Designing a nanobody against a putative pre-16S rRNA nuclease

The chemical problem at this site was one of mixed surfaces. Greasy helical side chains lay close to aspartates and polar loops, so a binder had to cover the hydrocarbon without stranding polar groups away from water. The target was a putative pre-16S rRNA nuclease from unclassified Candidatus Saccharibacteria.

Target sequence: MDAKQLLGLDVGLARTGVARASAVARQAEPLMTIETSKALGTLAELIEKQSIGIIVVGLPRNLQGEDTDQTRWVRKWVKEAKAAVEVPFYWQDEALTTVIARAGAVAHKKPRDVDALAAAIILQDFLDTPEAERVIC

Starting nanobody: QVQLVESGGGLVQAGGTLKLSCAASGSISSIYAMAWYRQAPGKQRELVASITNLGYTAYADSVKGRFTISKDNAENTLYLRMNSLKPEDTAVYYCKALVFDDDGLRFYWGQGTQVTVSS

Backbone model:
Amino acid sequence: MDAKQLLGLDVGLARTGVARASAVARQAEPLMTIETSKALGTLAELIEKQSIGIIVVGLPRNLQGEDTDQTRWVRKWVKEAKAAVEVPFYWQDEALTTVIARAGAVAHKKPRDVDALAAAIILQDFLDTPEAERVIC
Amino acid sequence: QVQLVESGGGLVQAGGTLKLSCAASGSISSIYAMAWYRQAPGKQRELVASITNLGYTAYADSVKGRFTISKDNAENTLYLRMNSLKPEDTAVYYCKALVFDDDGLRFYWGQGTQVTVSS
Repeated sequence: MDAKQLLGLDVGLARTGVARASAVARQAEPLMTIETSKALGTLAELIEKQSIGIIVVGLPRNLQGEDTDQTRWVRKWVKEAKAAVEVPFYWQDEALTTVIARAGAVAHKKPRDVDALAAAIILQDFLDTPEAERVIC
Repeated sequence: QVQLVESGGGLVQAGGTLKLSCAASGSISSIYAMAWYRQAPGKQRELVASITNLGYTAYADSVKGRFTISKDNAENTLYLRMNSLKPEDTAVYYCKALVFDDDGLRFYWGQGTQVTVSS
């Protein structure tokens, strides 16, 4: 059995934050920020090059756990992504993650760092969630 | 290597007040954020309130103005003061924290405490 890697995604309309983790180390790290229009191609490349076995996508519901327009857009994006690549996709709620990333963004003062950092926090939350509670897309 | 234990739940009449506590213990270097979630039967778990190490707070619209989140940094303890409780607030309340511990940056969940608001 191999130690597969995971990607975490914070998918926005224009930019997508990307984070990576090893299943062994179970520690997420920011990787990059990419244009969302090019994300599927980049994702396919990363899956092959880095032996990605799981993709985790932030689910941007409001604080009441309700879908918004952005949520519905991200769900549609994930549906297209699942048709394009053959690894399992999981949802991760990002309500708390958004609050944490805003605190980090203020300290950092650069928007591109926020996207990849948000993805890392999303991925870390997933890693720290019991497997039985994880939500497949 | 961190444990979160909630307390302070119970049965209260509508309009009443409760104060929930969440004590964090274990190998803690720092706590970056803490939050209260709740889950009513048959519903998804929802974020109720959160607070960061810099003091930034956020609240769900359904509790804004009635609930107050706070923390005691010396005791690594999170609080939720719940005023003007309604039957709709009935749920298991969970503590969640983002912690830097011996293993690095980790999220932890508590086991939950039941809050029941009678009409």

Nothing was measured: the structures were predicted, and each effect on binding was a computational judgment of the modelled interface. Residues are numbered sequentially along each chain, not by an antibody scheme. Every swap was made in the binder, on the best design so far, called the template.

Trial 1. The swaps were Y56D and L105N. In CDR2, Y56 had rested on target V99 and R102, hydrogen-bonding to the latter, while L105 in CDR3 had grazed target Q124. Computed binding went down sharply. The variant could not be placed reliably, so neither swap could be singled out.

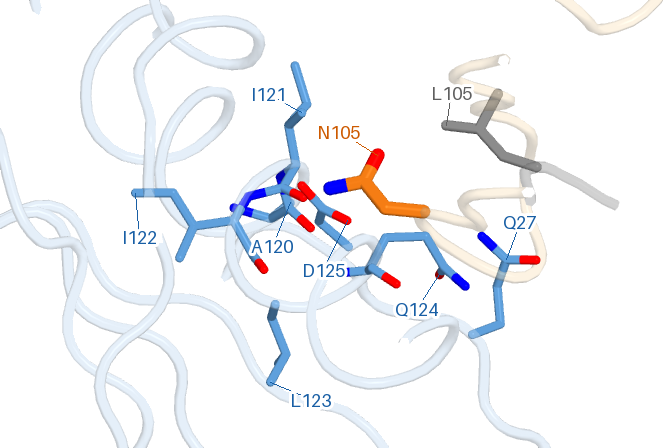
L105N is overlaid on the template's pose near target Q27, I121 and Q124, with the old side chain gray, the new one orange and target residues blue. These views use one predicted model apiece and draw its polar contacts as dashes; some don't hold up in repeat predictions, and the text doesn't count them.

Trial 2. L54F, L105S and R106K came together. L54 had brushed target A103, L105 had brushed Q124, and R106 had hydrogen-bonded to the backbone of target R26. The result was a poorer predicted binder. F54 found no stable partner, S105 only skimmed target Q27 and Q124, and K106 merely approached D128. Lysine kept the charge but lacked arginine's reach and guanidinium group, perhaps explaining the missing backbone bond.

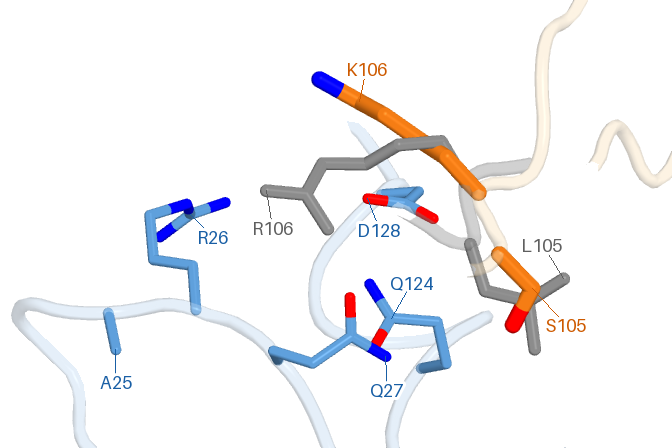
R106K and L105S are shown with target R26, Q27, Q124 and D128.

Trial 3. This trial combined Y56W, L105I and F107E. Besides the contacts of Y56 and L105, it altered those of F107 in CDR3, which had lain across target I121, Q124, D125 and D128 and bonded to D128 through its backbone. The calculation strongly disfavored the variant. No trustworthy complex emerged; a carboxylate beside two aspartates was one plausible cause.

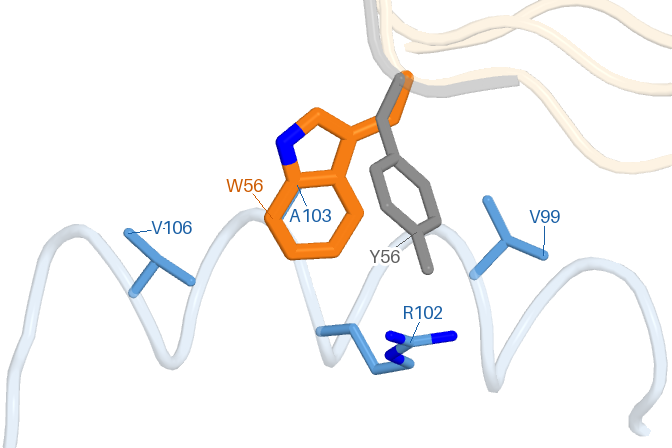
Y56W is overlaid on the template's pose beside target V99, R102 and A103.

Trial 4. G104L, L105T and F107R all fell in CDR3. G104 had no lasting contact, L105 had sat lightly by target Q124, and F107 had covered the helix from I121 to D128. The modelled interaction got much weaker. Its geometry was uncertain. Arginine might have seemed a match for the aspartates, but losing the ring, or the glycine's flexibility, may have mattered more.

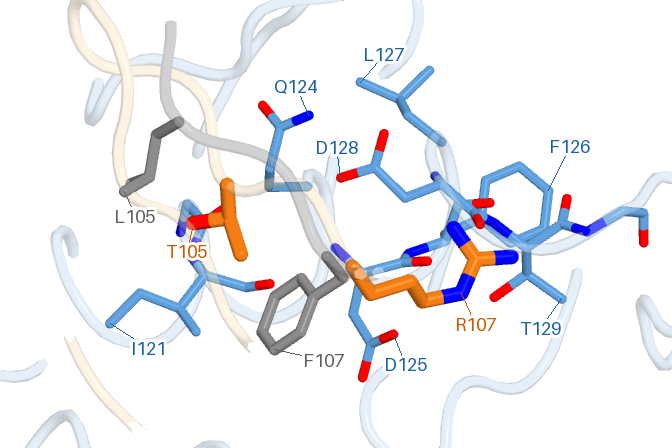
F107R and L105T are overlaid on the template's pose near target I121, Q124, D125 and D128.

Trial 5. D103S and L105P replaced CDR3 residues that had only grazed target Q27 and Q124, respectively. Computed binding went up, and this became the template. S103 made a backbone hydrogen bond with Q27, P105 settled against I121 and Q124, and binder F100 reached target L117, although framework Q44 lost its bond to target R61. Proline may have steadied the loop, but the two swaps were not separated.

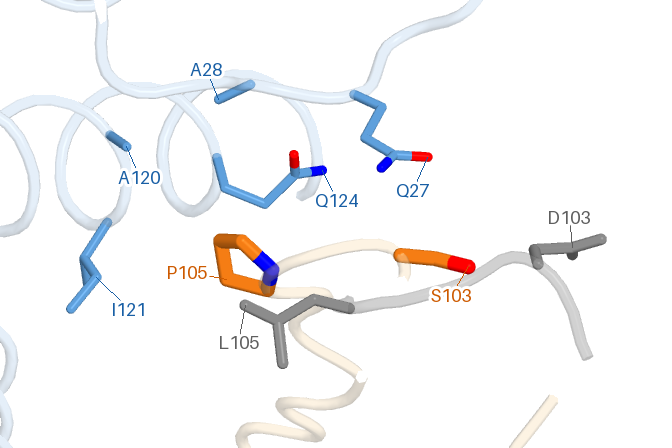
L105P and D103S are shown with target Q27, I121 and Q124.

Trial 6. The swaps were S30K in CDR1 and V99I and F100L in CDR3. Of the old residues, only F100 had a steady partner, target L117. Predicted binding was essentially unchanged, and the template stayed. None of the new side chains held a contact, and P105 left target Q124. Binder T52 and N53 engaged target A105 and the Q44 bond returned, possibly offsetting those losses.

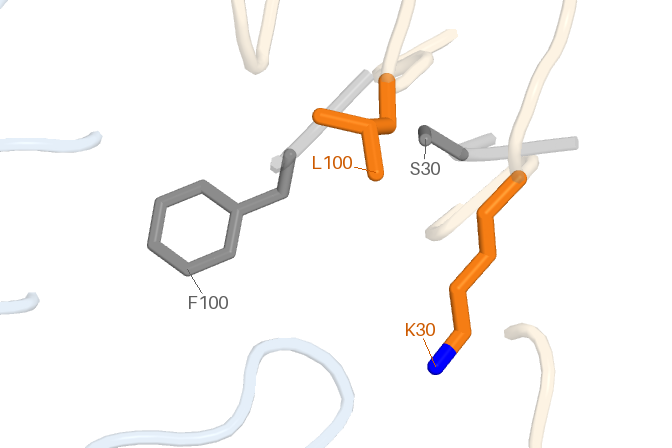
F100L and S30K are shown with the earlier binder overlaid on the new pose and no target residue near enough to draw.

Trial 7. Next came N53S, L98F and P105N. N53 in CDR2 had been unengaged, L98 in CDR3 had leaned on target I100, and P105 had met I121 and Q124. This variant was expected to be a stronger binder and became the template. F98 spanned target I100 and V106, while S53 and N105 made only light contacts. Binder Q44 regained target R61, though F100 left L117 and S103 lost its bond to Q27. The larger ring plausibly covered more hydrophobic surface, but credit belonged to the set.

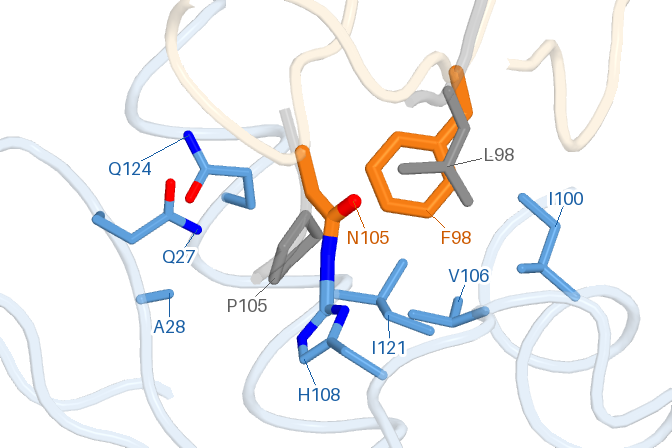
P105N and L98F are shown with target Q27, I100, V106, I121 and Q124.

Trial 8. Y32V, R106G and F107R were tried together. Y32 in CDR1 had lain against target A105 and V106, R106 had held the R26 backbone, and F107 now touched I100 as well as its usual helix. Computed binding fell steeply. No dependable arrangement was found, perhaps because two rings and a hydrogen-bond donor went at once.

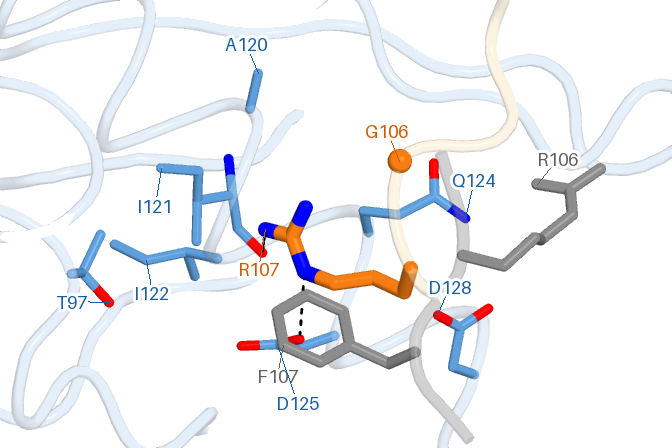
F107R and R106G are shown near target I121, Q124, D125 and D128.

Trial 9. K96Q and R106L changed two basic CDR3 residues. K96 had lain along target L96 and formed a salt bridge with D125, and R106 had bonded to the R26 backbone. The variant was a far poorer predicted binder. The model could not settle on a complex. Glutamine could not supply the salt bridge, nor leucine the side-chain hydrogen bond, and either loss may have contributed.

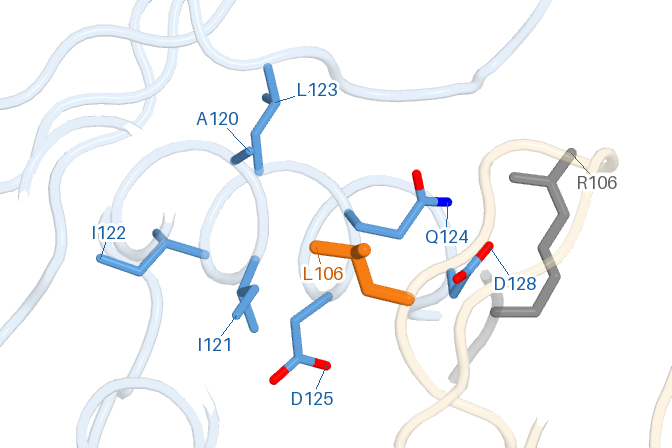
R106L is overlaid on the template's pose near target Q124, D125 and D128.

Trial 10. The swaps were S50I, Y59K and F98L. In CDR2, S50 and Y59 had skimmed target L96 and L63, respectively, while F98 had covered I100 and V106. The modelled interaction became much weaker. I50 pressed on target L96 and V99, but L98 hardly reached I100, binder Y32 lost V106, and framework L47 lost L63 and A95. Added bulk at 50 and reduced bulk at 98 may have shifted the fit.

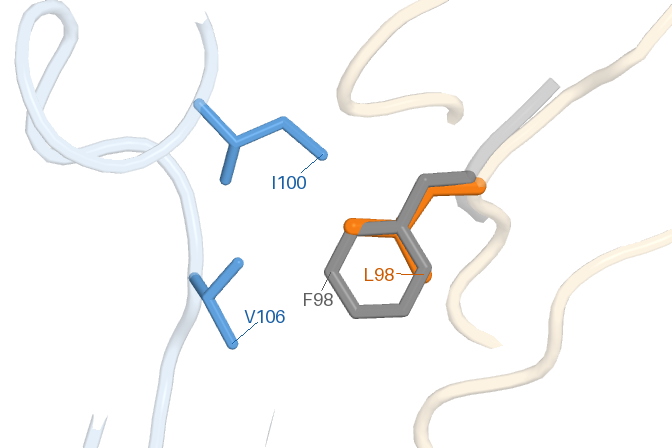
F98L is shown with target I100 and V106.

Trial 11. This set was S53H, F98N and F107L. S53 had brushed target A105, while both phenylalanines had contacted I100, with F98 extending to V106 and F107 to the D125 helix. The calculation heavily disfavored it. No reliable placement resulted; a small amide and a leucine were probably poor substitutes for two rings on this greasy patch.

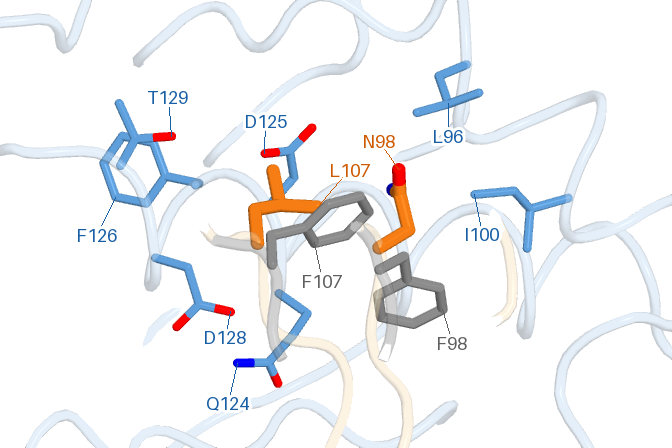
F107L and F98N are overlaid on the template's pose near target L96, I100, D125 and D128.

Trial 12. S30R, S50A and Y56D were combined. S30 had no steady partner, S50 had grazed target L96, and Y56 by now only grazed A103. Computed binding rose, giving a new template. D56 sat against target A103, A50 lightly met L96 and V99, and R30 brushed A105. Binder A58 gained target V99 and F98 gained I121, while L47 lost L63. Small CDR2 side chains may have allowed closer seating. Y56D had also appeared in trial 1, so its effect probably depended on context.

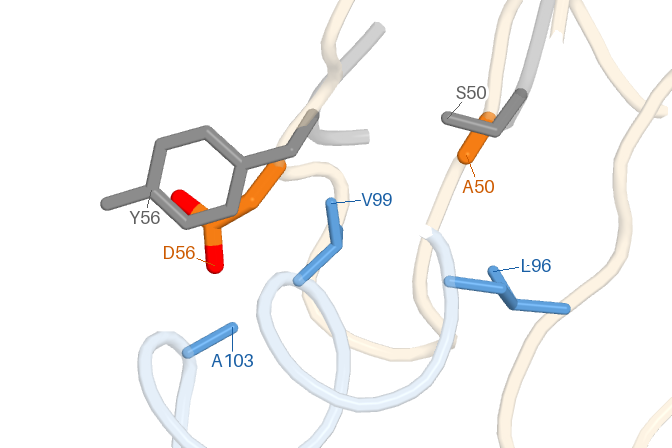
S50A and Y56D are shown with target L96, V99 and A103.

Trial 13. The pair was F98M and S103D. F98 had bridged target I100, V106 and I121, and S103 had lightly touched Q27. The variant was expected to be a much weaker binder. M98 kept I100 and I121 but missed V106, and D103 still skimmed Q27. Binder N105 lost its backbone bond to Q27, and F107 left I100. A flexible chain apparently did not replace a flat ring, though the added charge could also have mattered.

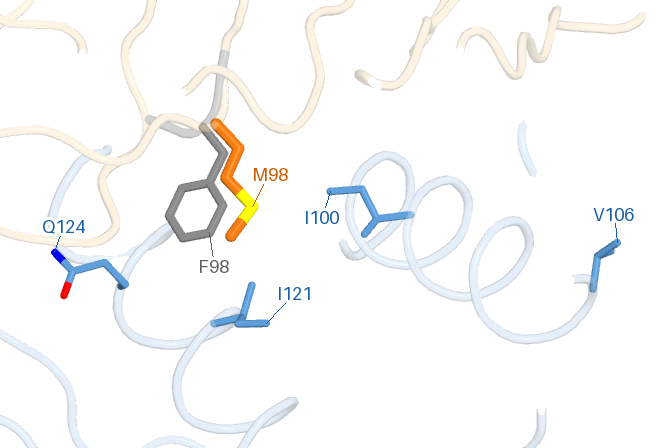
F98M is shown with target I100, V106, I121 and Q124.

Trial 14. F98L was paired with N105Y. F98 had covered target I100, V106 and I121, and N105 had made backbone hydrogen bonds with Q27 and Q124. Computed binding dropped far below the template's. L98 retained only I100, while Y105 turned to V106, L117 and I121. Binder R106 and Q44 lost their hydrogen bonds, suggesting that the new packing came at the cost of polar anchors.

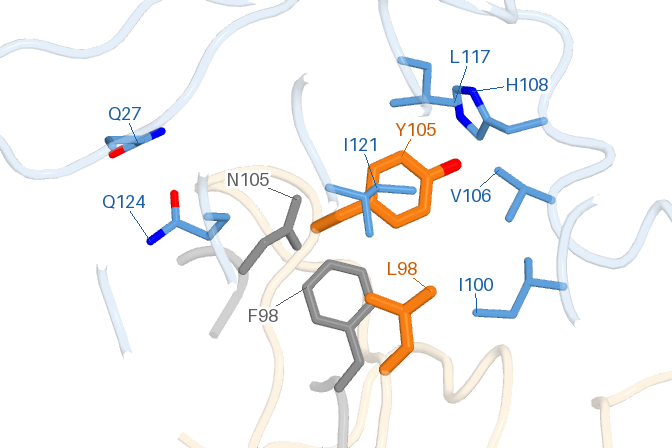
N105Y and F98L are shown with target I100, V106, L117 and I121.

Trial 15. S29T, L54S and F98L were applied. S29 had been unengaged, L54 had skimmed target A103 to A105, and F98 had occupied its hydrophobic patch. This was a much poorer predicted binder. T29 and S54 held no contacts, and L98 kept only target I100. As with methionine at 98, binder N105 lost its Q27 bond and F107 left I100, hinting that the ring supported its neighbors.

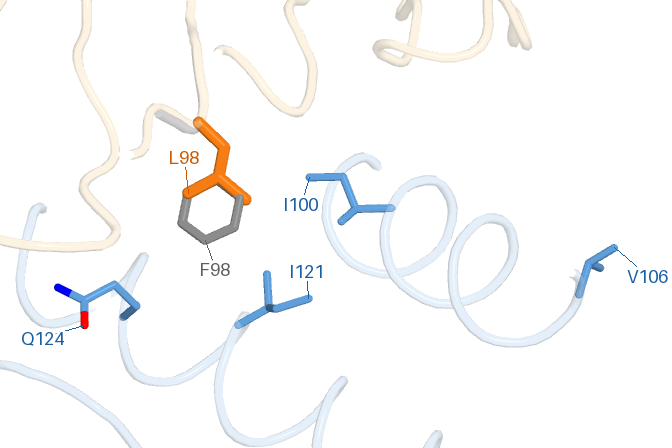
F98L is shown with target I100, V106, I121 and Q124.

Trial 16. The swaps were L54N, F98L and N105L. L54 had bordered target A103, F98 had spanned I100, V106 and I121, and N105 had bonded with Q27 and Q124. The modelled interaction weakened greatly. N54 gained a hydrogen bond to the A103 backbone, but L98 and L105 made only glancing contacts. The new bond apparently could not repay the losses in CDR3.

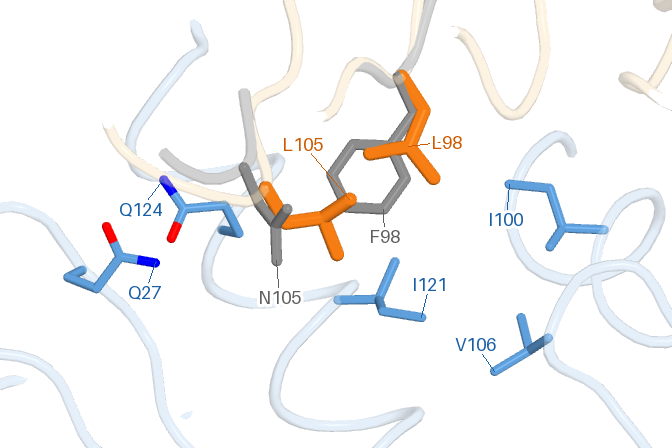
F98L and N105L are shown with target Q27, I100, V106, I121 and Q124.

Trial 17. Y32F, A33I and N105H came together. In CDR1, Y32 had rested on target V106 and A33 on I100, while N105 had bonded with Q27 and Q124. The calculation strongly disfavored the result. F32 lost its contact, and H105 kept only the Q27 bond. I33 reached target V99 and I100, but binder A35, T52 and F98 lost L96, A103 and I100, respectively. The bulkier isoleucine may have wedged the surfaces apart.

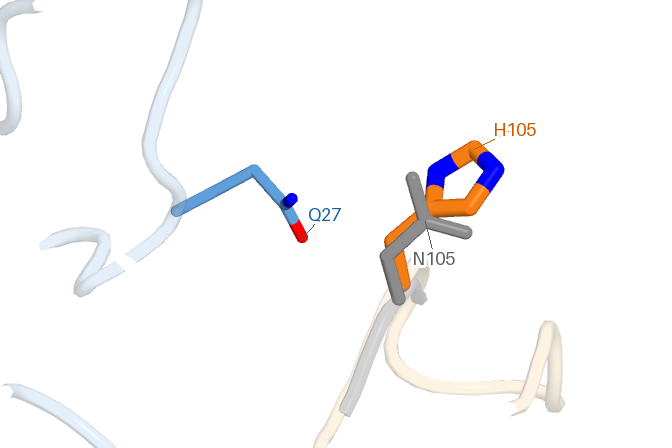
N105H is shown with target Q27.

The best design came from trial 12 and carried S30R, S50A, N53S, Y56D, L98F, D103S and L105N. It was a far better predicted binder than the start, with a confidently modelled interface.

Final nanobody: QVQLVESGGGLVQAGGTLKLSCAASGSISRIYAMAWYRQAPGKQRELVAAITSLGDTAYADSVKGRFTISKDNAENTLYLRMNSLKPEDTAVYYCKAFVFDDSGNRFYWGQGTQVTVSS

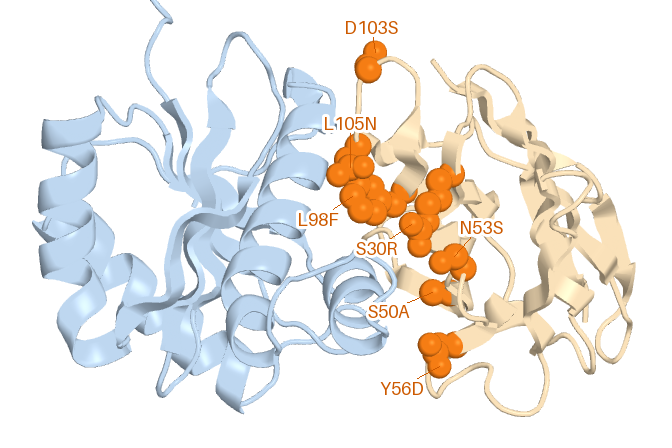
The whole final complex is shown with the target pale blue, the binder pale orange and side chains that differ from the start as orange spheres.

The predictions favored an aromatic core in CDR3, with binder F98 over target I100, V106 and I121, and F107 along the helix from I121 to D128. Polar anchors surrounded it: binder K96 paired with target D125, R106 bonded to the R26 backbone, and N105 made backbone bonds with Q27 and Q124. Small side chains at binder 33, 35, 50 and 58 suited the helix bearing target L96, V99 and I100. At the edges, binder Y32 met target V106, T52 and D56 met A103, and framework Q44, L47 and D61 met R61, A95 and Q64.

The calculations disfavored designs that replaced either phenylalanine, gave up K96 or R106, or put isoleucine at 33 or 50. Because swaps always came in groups, these preferences were inferred from patterns. What this target appeared to want was two flat rings on its greasy patch, polar partners at the rim, and little bulk against its L96 helix.